Designing a nanobody against PemK

The target is the bacterial growth inhibitor PemK: MNRGQLLIAVLSGDFGKPRPAVLVQSSALFDAESLLICPMTSEVETASRFRPLIHPTALNGLQEPSVIMTEKVTAVPRRRCRERIGELTPEQIEDLDTALMFVLGLD

The starting nanobody, numbered sequentially along its chain, is: QVQLQESGGGLVQAGGSLRLSCAASGSITDDNWVGWYRQAPGKQREFVAISLGDSPYYAGSVKGRFTISRDNAKNTVYLQMNSLEPEDTAVYYCNVVKGTDDYWGQGTQVTVSA

Predicted starting complex, target first:
């Protein structure tokens, strides 16, 4: 498992609706029963400084333009995550990192 | 331990339909992910459809044409495949996840002729 991979996840409060999510945890947390993820949405009109717009690529496996909701970074039980559909490009990881630093007040 | 056996594959002309079945030797509940995956010759295995409870997620290439379903009372997972295309030719594998354990069938061949 690597940071920037996209998984299909079902978050609490989003009962039974699988959606793409991006893995944001360090590899040092490899053993956790939970995964630290940011969910994604196709509501691209909500794109912002903390919601990067990600276009589909062959590498990332997205079916449609989506935004990463970095303000909703959360831990999800591993059992609620399923298929790895792809991974972000290096440029998309830079956008993710910039957004996370802003959301977490690290910039 | 759960054993899975796929059936319903075969040869079909483009535009046709097939229904795959996956019989499980143990119980399937709404807390278990179920899925269908496929592998064409010379390619990596790719997901086709996955579901948790009644909520499915489909690969973009099959969305609108394929439907995953399950009958927990019969311990069976299904894949209805409509409007088949030659690009759908592959070995199709059933998957059930119980806890942290993945269970896989042996696969069933689907061949779509032009």
């Amino acid at each position: 498992m690597n940071r920037g991979q996209l998984l299909i996840a079902v978050l609490s409060g989003d009962f039974g609706k699988p959606r793409p999510a991006v893995l944001v945890q360090s590899s040092a947390l490899f053993d956790a029963e939970s995964l630290l993820i940011c969910p994604m949405t196709s509501e691209v009109e909500t794109a912002s400084r903390f919601r990067p717009l990600i276009h589909p690529t062959a590498l990332n496996g997205l079916q449609e333009p989506s935004v990463i909701m970095t303000e909703k970074v959360t831990a999800v039980p591993r059992r609620r995550c399923r298929e790895r559909i792809g991974e972000l490009t290096p440029e998309q990881i830079e956008d993710l990192d910039t957004a996370l630093m802003f959301v977490l007040g690290l910039d | 331990q759960v054993q899975l056996q796929e059936s319903g594959g075969g040869l079909v002309q483009a535009g046709g339909s097939l229904r795959l079945s996956c019989a499980a030797s143990g119980s399937i509940t709404d807390d278990n992910w179920v899925g269908w995956y496929r592998q064409a010759p010379g390619k990596q295995r790719e997901f086709v459809a996955i579901s948790l409870g009644d909520s499915p997620y489909y690969a973009g290439s099959v969305k609108g044409r394929f439907t995953i379903s399950r009958d927990n009372a019969k311990n069976t997972v299904y894949l209805q495949m409509n409007s088949l295309e030659p690009e759908d030719t592959a070995v199709y594998y059933c998957n059930v996840v119980k806890g942290t354990d993945d269970y896989w069938g042996q696969g069933t061949q689907v061949t779509v002729s032009a």

All structures and binding effects here are predictions, and none has been measured.

Problem. Is D102N, in the binder's CDR3, predicted to harm or help the complex?

Solution. It is predicted to harm it, so the starting design remains the parent, the best design so far. Binder D102 forms a salt bridge with target R82, and with asparagine there is no reliable docking. The two side chains are similar in size, so the lost negative charge probably matters.

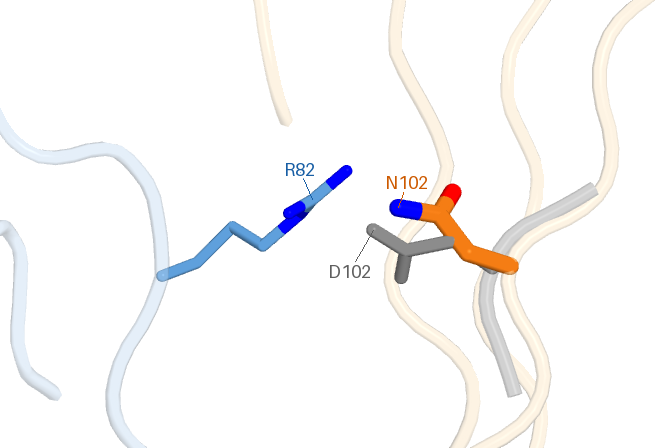
D102N beside target R82, with the old side chain gray, the new one orange and target residues blue. Each close-up shows one of several predicted models, with close polar atoms joined by dashes; the text goes by what most predictions agree on, which may be fewer bonds.

Problem. True or false: W33F, in CDR1, would cost the binder some predicted binding.

Solution. True, and the loss is large. Binder W33 lies against target V10, P18, R80 and R82 and hydrogen-bonds to the R79 backbone. The variant has no dependable placement. Phenylalanine is aromatic too, but its smaller ring and lack of a hydrogen-bond donor may both count against it.

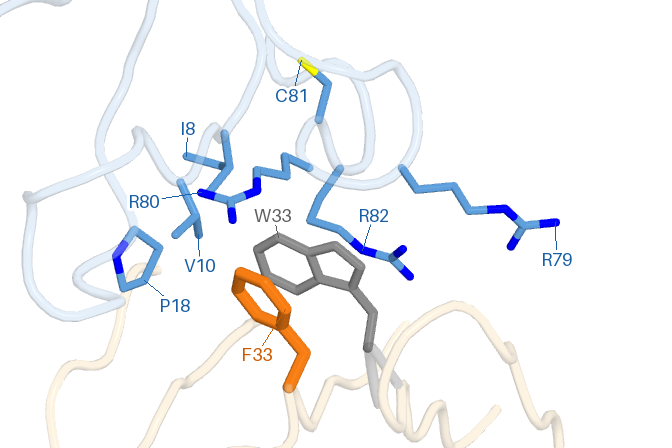
W33F among target V10, P18, R79, R80 and R82.

Problem. With L52F+Y57I+Y58R in CDR2, would the binder be expected to hold on more firmly?

Solution. No, far less firmly. In the parent, L52 touches target V10, Y57 covers target I8, P18 and P20, and the Y58 backbone hydrogen-bonds to target Q63. The new complex is too uncertain to interpret, and no single swap can be blamed.

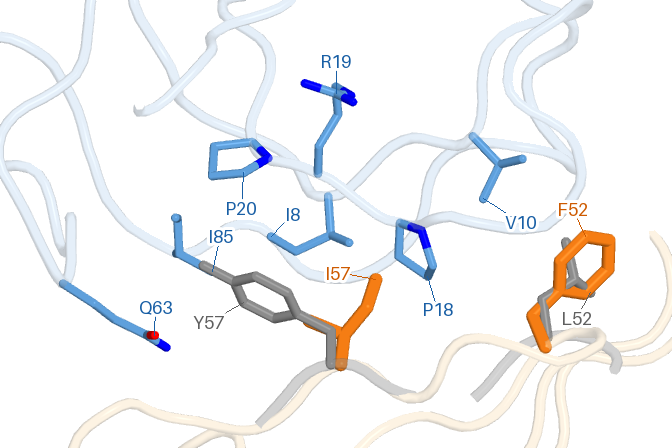
Y57I and L52F laid onto the parent's pose, near target I8, V10, P18 and P20.

Problem. Which is predicted to bind more tightly, the G99Q variant or the parent?

Solution. They look equivalent, and the parent stays. Neither glycine nor glutamine at this CDR3 position keeps a steady hold on the target, which may explain the tolerance. Binder Y37 stops packing against target E83, at no evident cost.

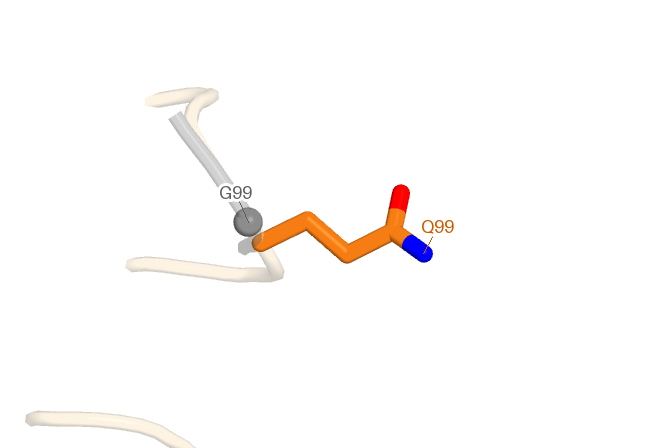
G99Q, with no target residue close enough to draw.

Problem. In short, what is the expected effect of L52D+S55L+G99I on binding?

Solution. It is expected to diminish binding greatly, and the binder's position becomes uncertain. L52D puts a charge where leucine met the hydrophobic target V10. S55L removes a serine that hydrogen-bonded to the target G16 backbone and touched P18. Either could hurt, and even G99I, at a position without steady contacts, cannot be cleared.

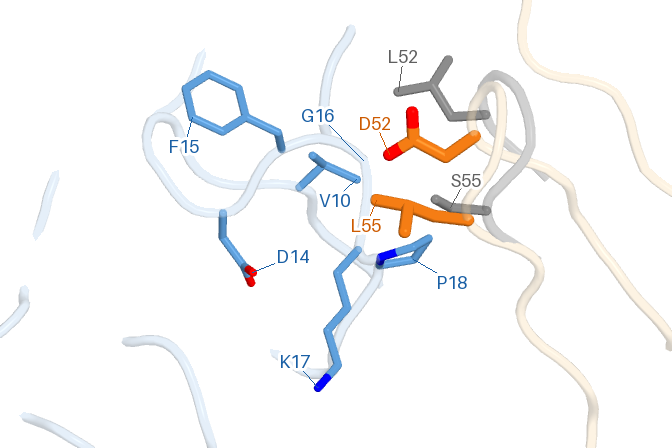
S55L and L52D laid onto the parent's pose, near target V10, G16, K17 and P18.

Problem. In which direction does W33Y+I50L+A59H push predicted binding?

Solution. Steeply downward, leaving no trustworthy complex. Besides replacing the tryptophan, this design alters two CDR2 residues: I50, which rests against target I8 and R82, and A59, which grazes target Q63. Given W33F, the smaller ring at 33 is a suspect, but the swaps are not separated.

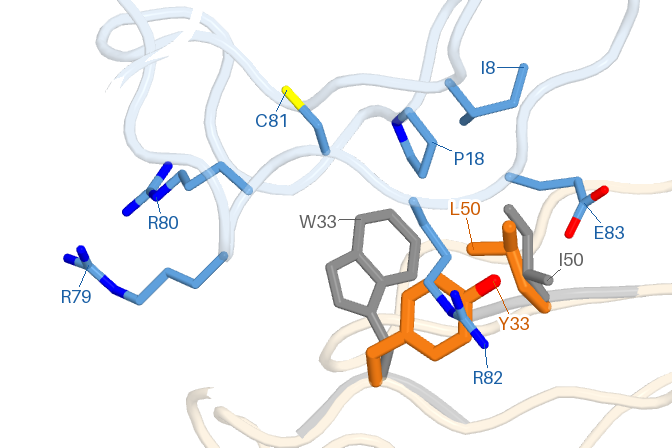
W33Y and I50L laid onto the parent's pose, near target I8, P18, R79 and R82.

Problem. Should we expect W33G+Y57F+A59I to be harmful or helpful?

Solution. Very harmful, by prediction, with no convincing docking. Glycine removes the whole ring that spanned target V10, P18, R80 and R82, which could be enough to explain the loss. We therefore learn little about dropping the hydroxyl at binder 57 or enlarging binder 59.

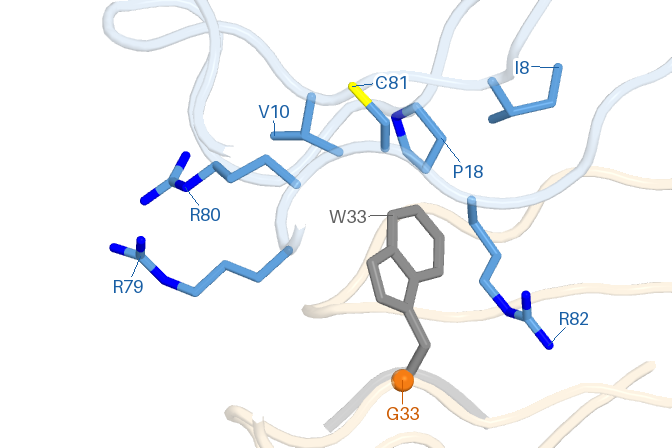
W33G laid onto the parent's pose, near target V10, P18, R80 and R82.

Problem. True or false: L52F alone would weaken predicted binding.

Solution. False; predicted binding improves, and this design becomes the parent. Leucine touched target V10, while phenylalanine keeps that contact and also reaches target R80. A broad, flat ring plausibly suits a site offering both a valine and the long side chain of an arginine. The earlier loss with L52F+Y57I+Y58R now points toward the other two swaps.

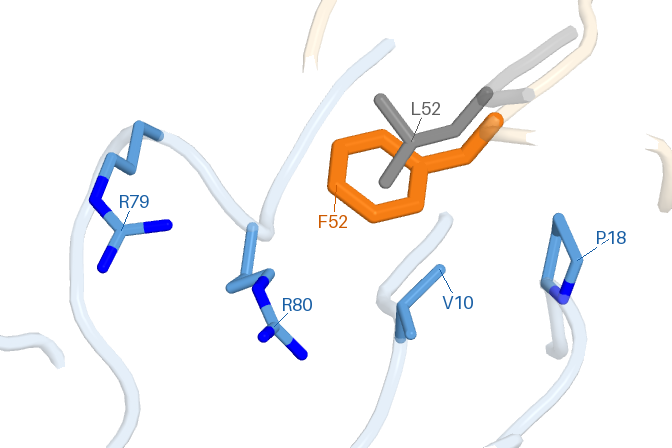
L52F beside target V10 and R80.

Problem. Would S55G give the binder a firmer predicted grip?

Solution. No, a much weaker one. In the current parent, S55 of CDR2 sits against target K17 and P18, and the glycine variant cannot be placed with confidence. Removing the side chain gives up that contact and may also make the binder's loop too flexible.

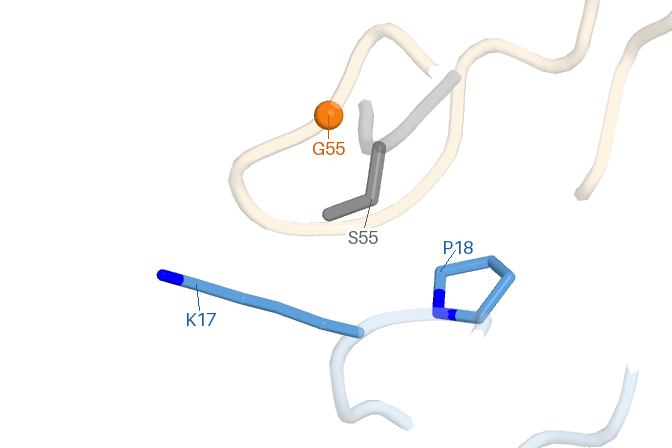
S55G beside target K17 and P18.

Problem. Compare the P56K variant with the parent: which should bind more tightly?

Solution. The parent, by a wide predicted margin; the variant finds no settled position. Binder P56 only brushes target P18, so the contacts do not explain the loss. Proline restricts the backbone and may hold CDR2 in shape, and lysine also adds positive charge near a basic surface.

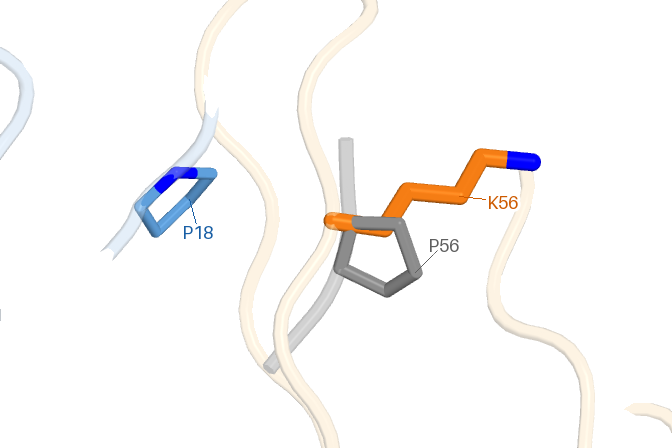
P56K beside target P18.

Problem. What effect on binding is expected from S55F?

Solution. It is expected to enhance binding, and it joins L52F in the parent. Phenylalanine meets the same target residues as serine, K17 and P18, but presumably covers more of the lysine's carbon chain and the proline ring. Together with S55G, this suggests that the position rewards side-chain contact and does not need a hydroxyl.

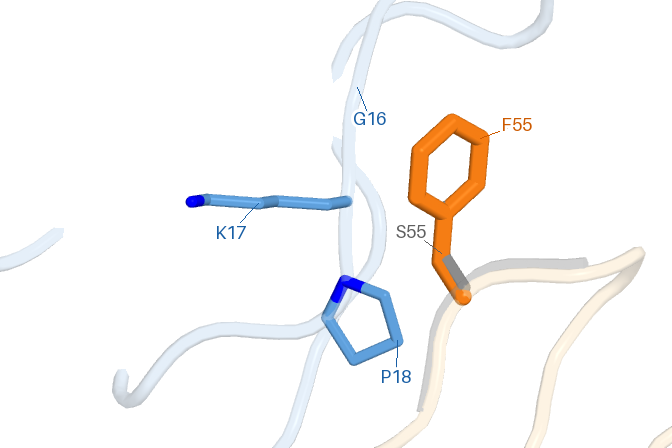
S55F beside target G16, K17 and P18.

Problem. Which way does V97E, in CDR3, move predicted binding?

Solution. Downward, so the parent stays. Valine rests against target R82, and glutamate replaces that packing with a salt bridge to the same arginine. A new charge pair is not automatically a gain. Binder D102 already pairs with R82 in the parent, so a second acid may add too little to repay the lost packing.

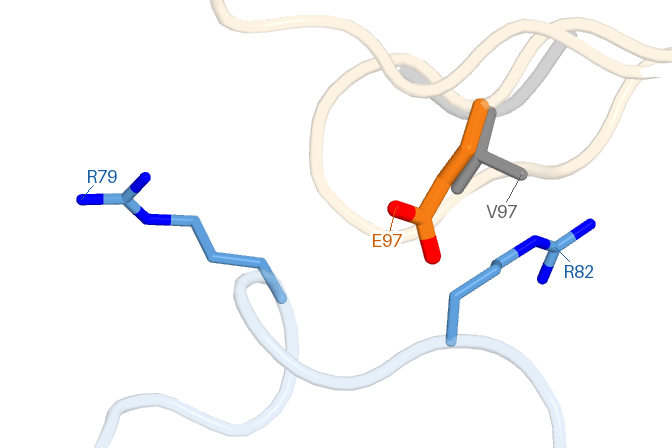
V97E near target R79 and R82.

Problem. Does the prediction make I50A+F55L+D102Y helpful or harmful?

Solution. Strongly harmful, with no credible bound arrangement. Alanine shortens the side chain against target I8 and R82, leucine replaces the ring against target K17 and P18, and tyrosine removes the charge paired with R82. The last echoes D102N, though all three may contribute.

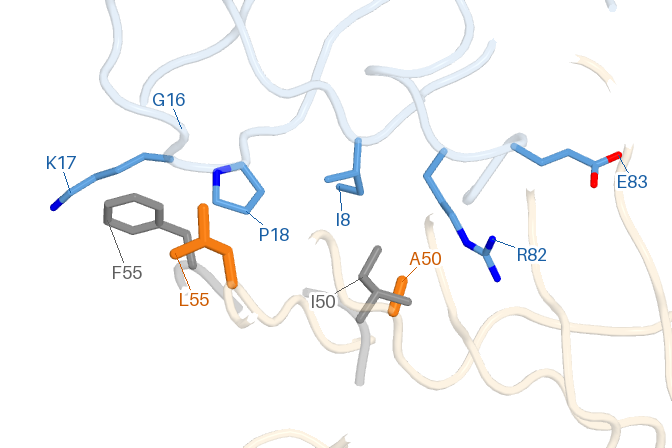
F55L and I50A near target I8, K17, P18 and R82.

Problem. True or false: T100S, in CDR3, would reduce predicted binding.

Solution. False; predicted binding is about the same, and the parent is unchanged. Neither threonine nor serine makes lasting contact with the target here, so losing a methyl group probably matters little.

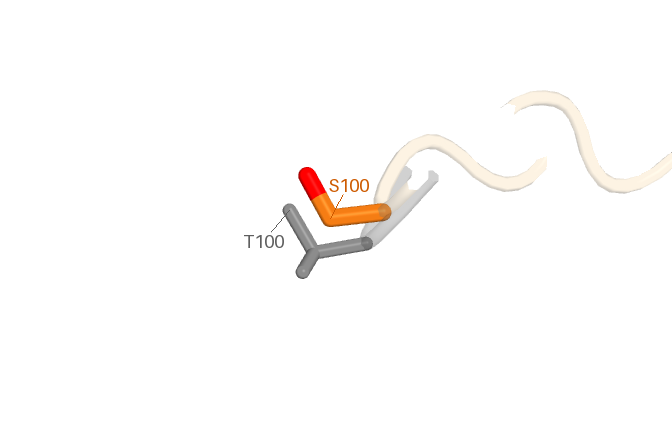
T100S, with no target residue close enough to draw.

Problem. With Y57I alone, would the binder be predicted to hold the target more firmly?

Solution. No, far less firmly, and its placement becomes unreliable. The parent's tyrosine lies across target I8 and P20. Isoleucine is hydrophobic but shorter and branched, and probably cannot cover the same patch. This swap could by itself account for the loss with L52F+Y57I+Y58R.

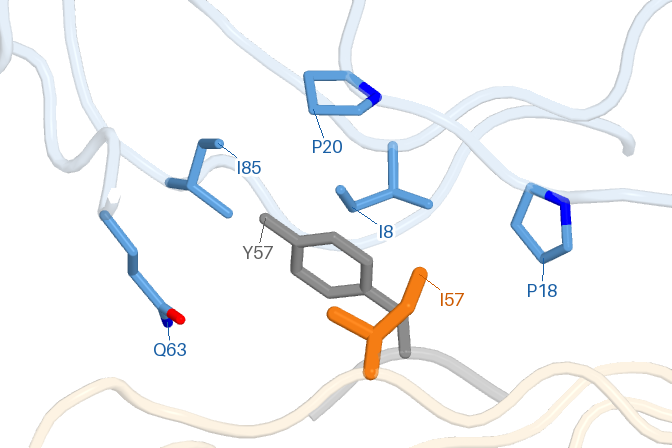
Y57I near target I8, P18 and P20.

Problem. Between D31Y+W33Y+V97Q and the parent, which has the tighter predicted binding?

Solution. The parent, by far; the variant gives no dependable complex. Binder D31, in CDR1, has no steady target contact in the parent, whereas V97 touches target R82 and W33 spans the central patch. Replacing the tryptophan again accompanies a large loss, although its share cannot be separated.

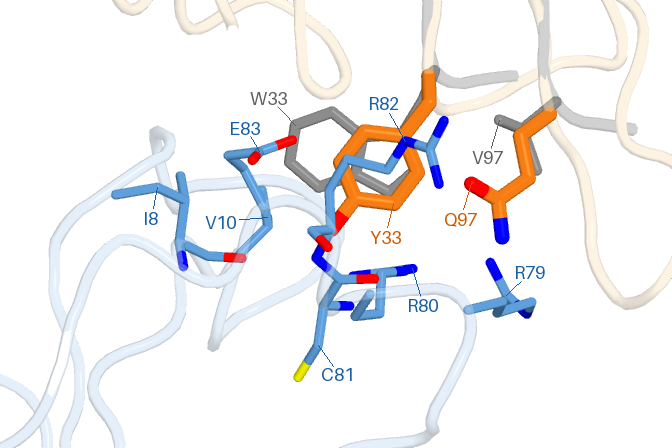
W33Y and V97Q laid onto the parent's pose, near target V10, R79, R80 and R82.

Problem. Briefly, what should V97E+G99E+T100S do to binding?

Solution. It is expected to enhance binding, and all three swaps enter the parent. Binder E97 now forms its salt bridge with target R79 while keeping the packing against R82 that valine provided. E99 still makes no steady contact, and S100 now just reaches R79. The unchanged binder D31 gains salt bridges with target R79 and R80, plus a backbone hydrogen bond to R79.

V97E alone was unfavorable and T100S alone was neutral, so the gain belongs to the combination. Perhaps glutamate at 97 pays off only when its surroundings let it pair with R79.

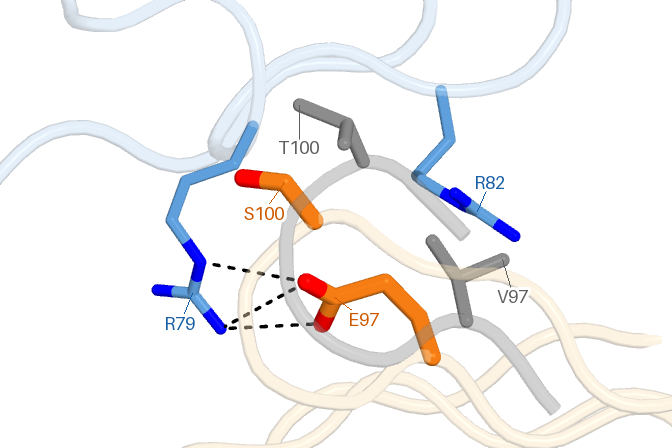
V97E and T100S near target R79 and R82.

Problem. In which direction does W33D shift predicted binding?

Solution. Sharply downward, and the parent stays. The binder adopts a different pose, in which D33 only skims target S42. The tryptophan's contacts with target V10, P18, R80 and R82 and its hydrogen bond to R79 are gone. Even among arginines, a small acid apparently cannot stand in for the large ring.

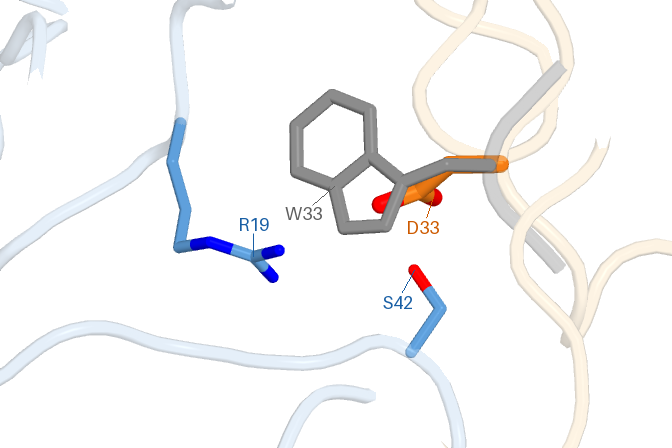
W33D with the old binder laid onto the new pose, near target R19 and S42.

The best design overall carries L52F+S55F+V97E+G99E+T100S. Its interface is confidently modelled, and its predicted binding is far better than the start's: QVQLQESGGGLVQAGGSLRLSCAASGSITDDNWVGWYRQAPGKQREFVAISFGDFPYYAGSVKGRFTISRDNAKNTVYLQMNSLEPEDTAVYYCNVEKESDDYWGQGTQVTVSA

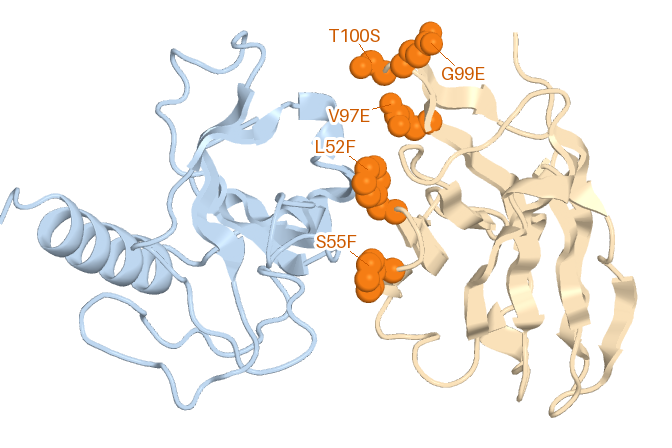
The whole final complex, with the target pale blue, the binder pale orange and side chains that differ from the start as orange spheres.

Against PemK, the predictions favor aromatic side chains over the patch formed by target I8, V10, K17, P18 and P20. Tryptophan at binder 33 is central, combining broad packing with a hydrogen bond to the target R79 backbone. Phenylalanine is favored at 52, against target V10 and R80, and at 55, against target K17, while tyrosine at 57 covers target I8 and P20.

The predictions also favor acids placed to meet the target's arginines: binder D102 with R82, D31 with R79 and R80, and E97 with R79, the last only in the company of E99 and S100. Supporting contacts, none tested alone, come from binder Y37 and F47 at target E83, I50 at I8 and E83, N95 at R82, and the Y58 backbone at Q63.

What they disfavor is replacing the binder's W33, trading the ring at 57 for isoleucine, putting glycine at 55 or lysine at 56, neutralizing D102, and introducing E97 on its own. Binder positions 99 and 100, at the fringe of the interface, appear to leave the most room for variation.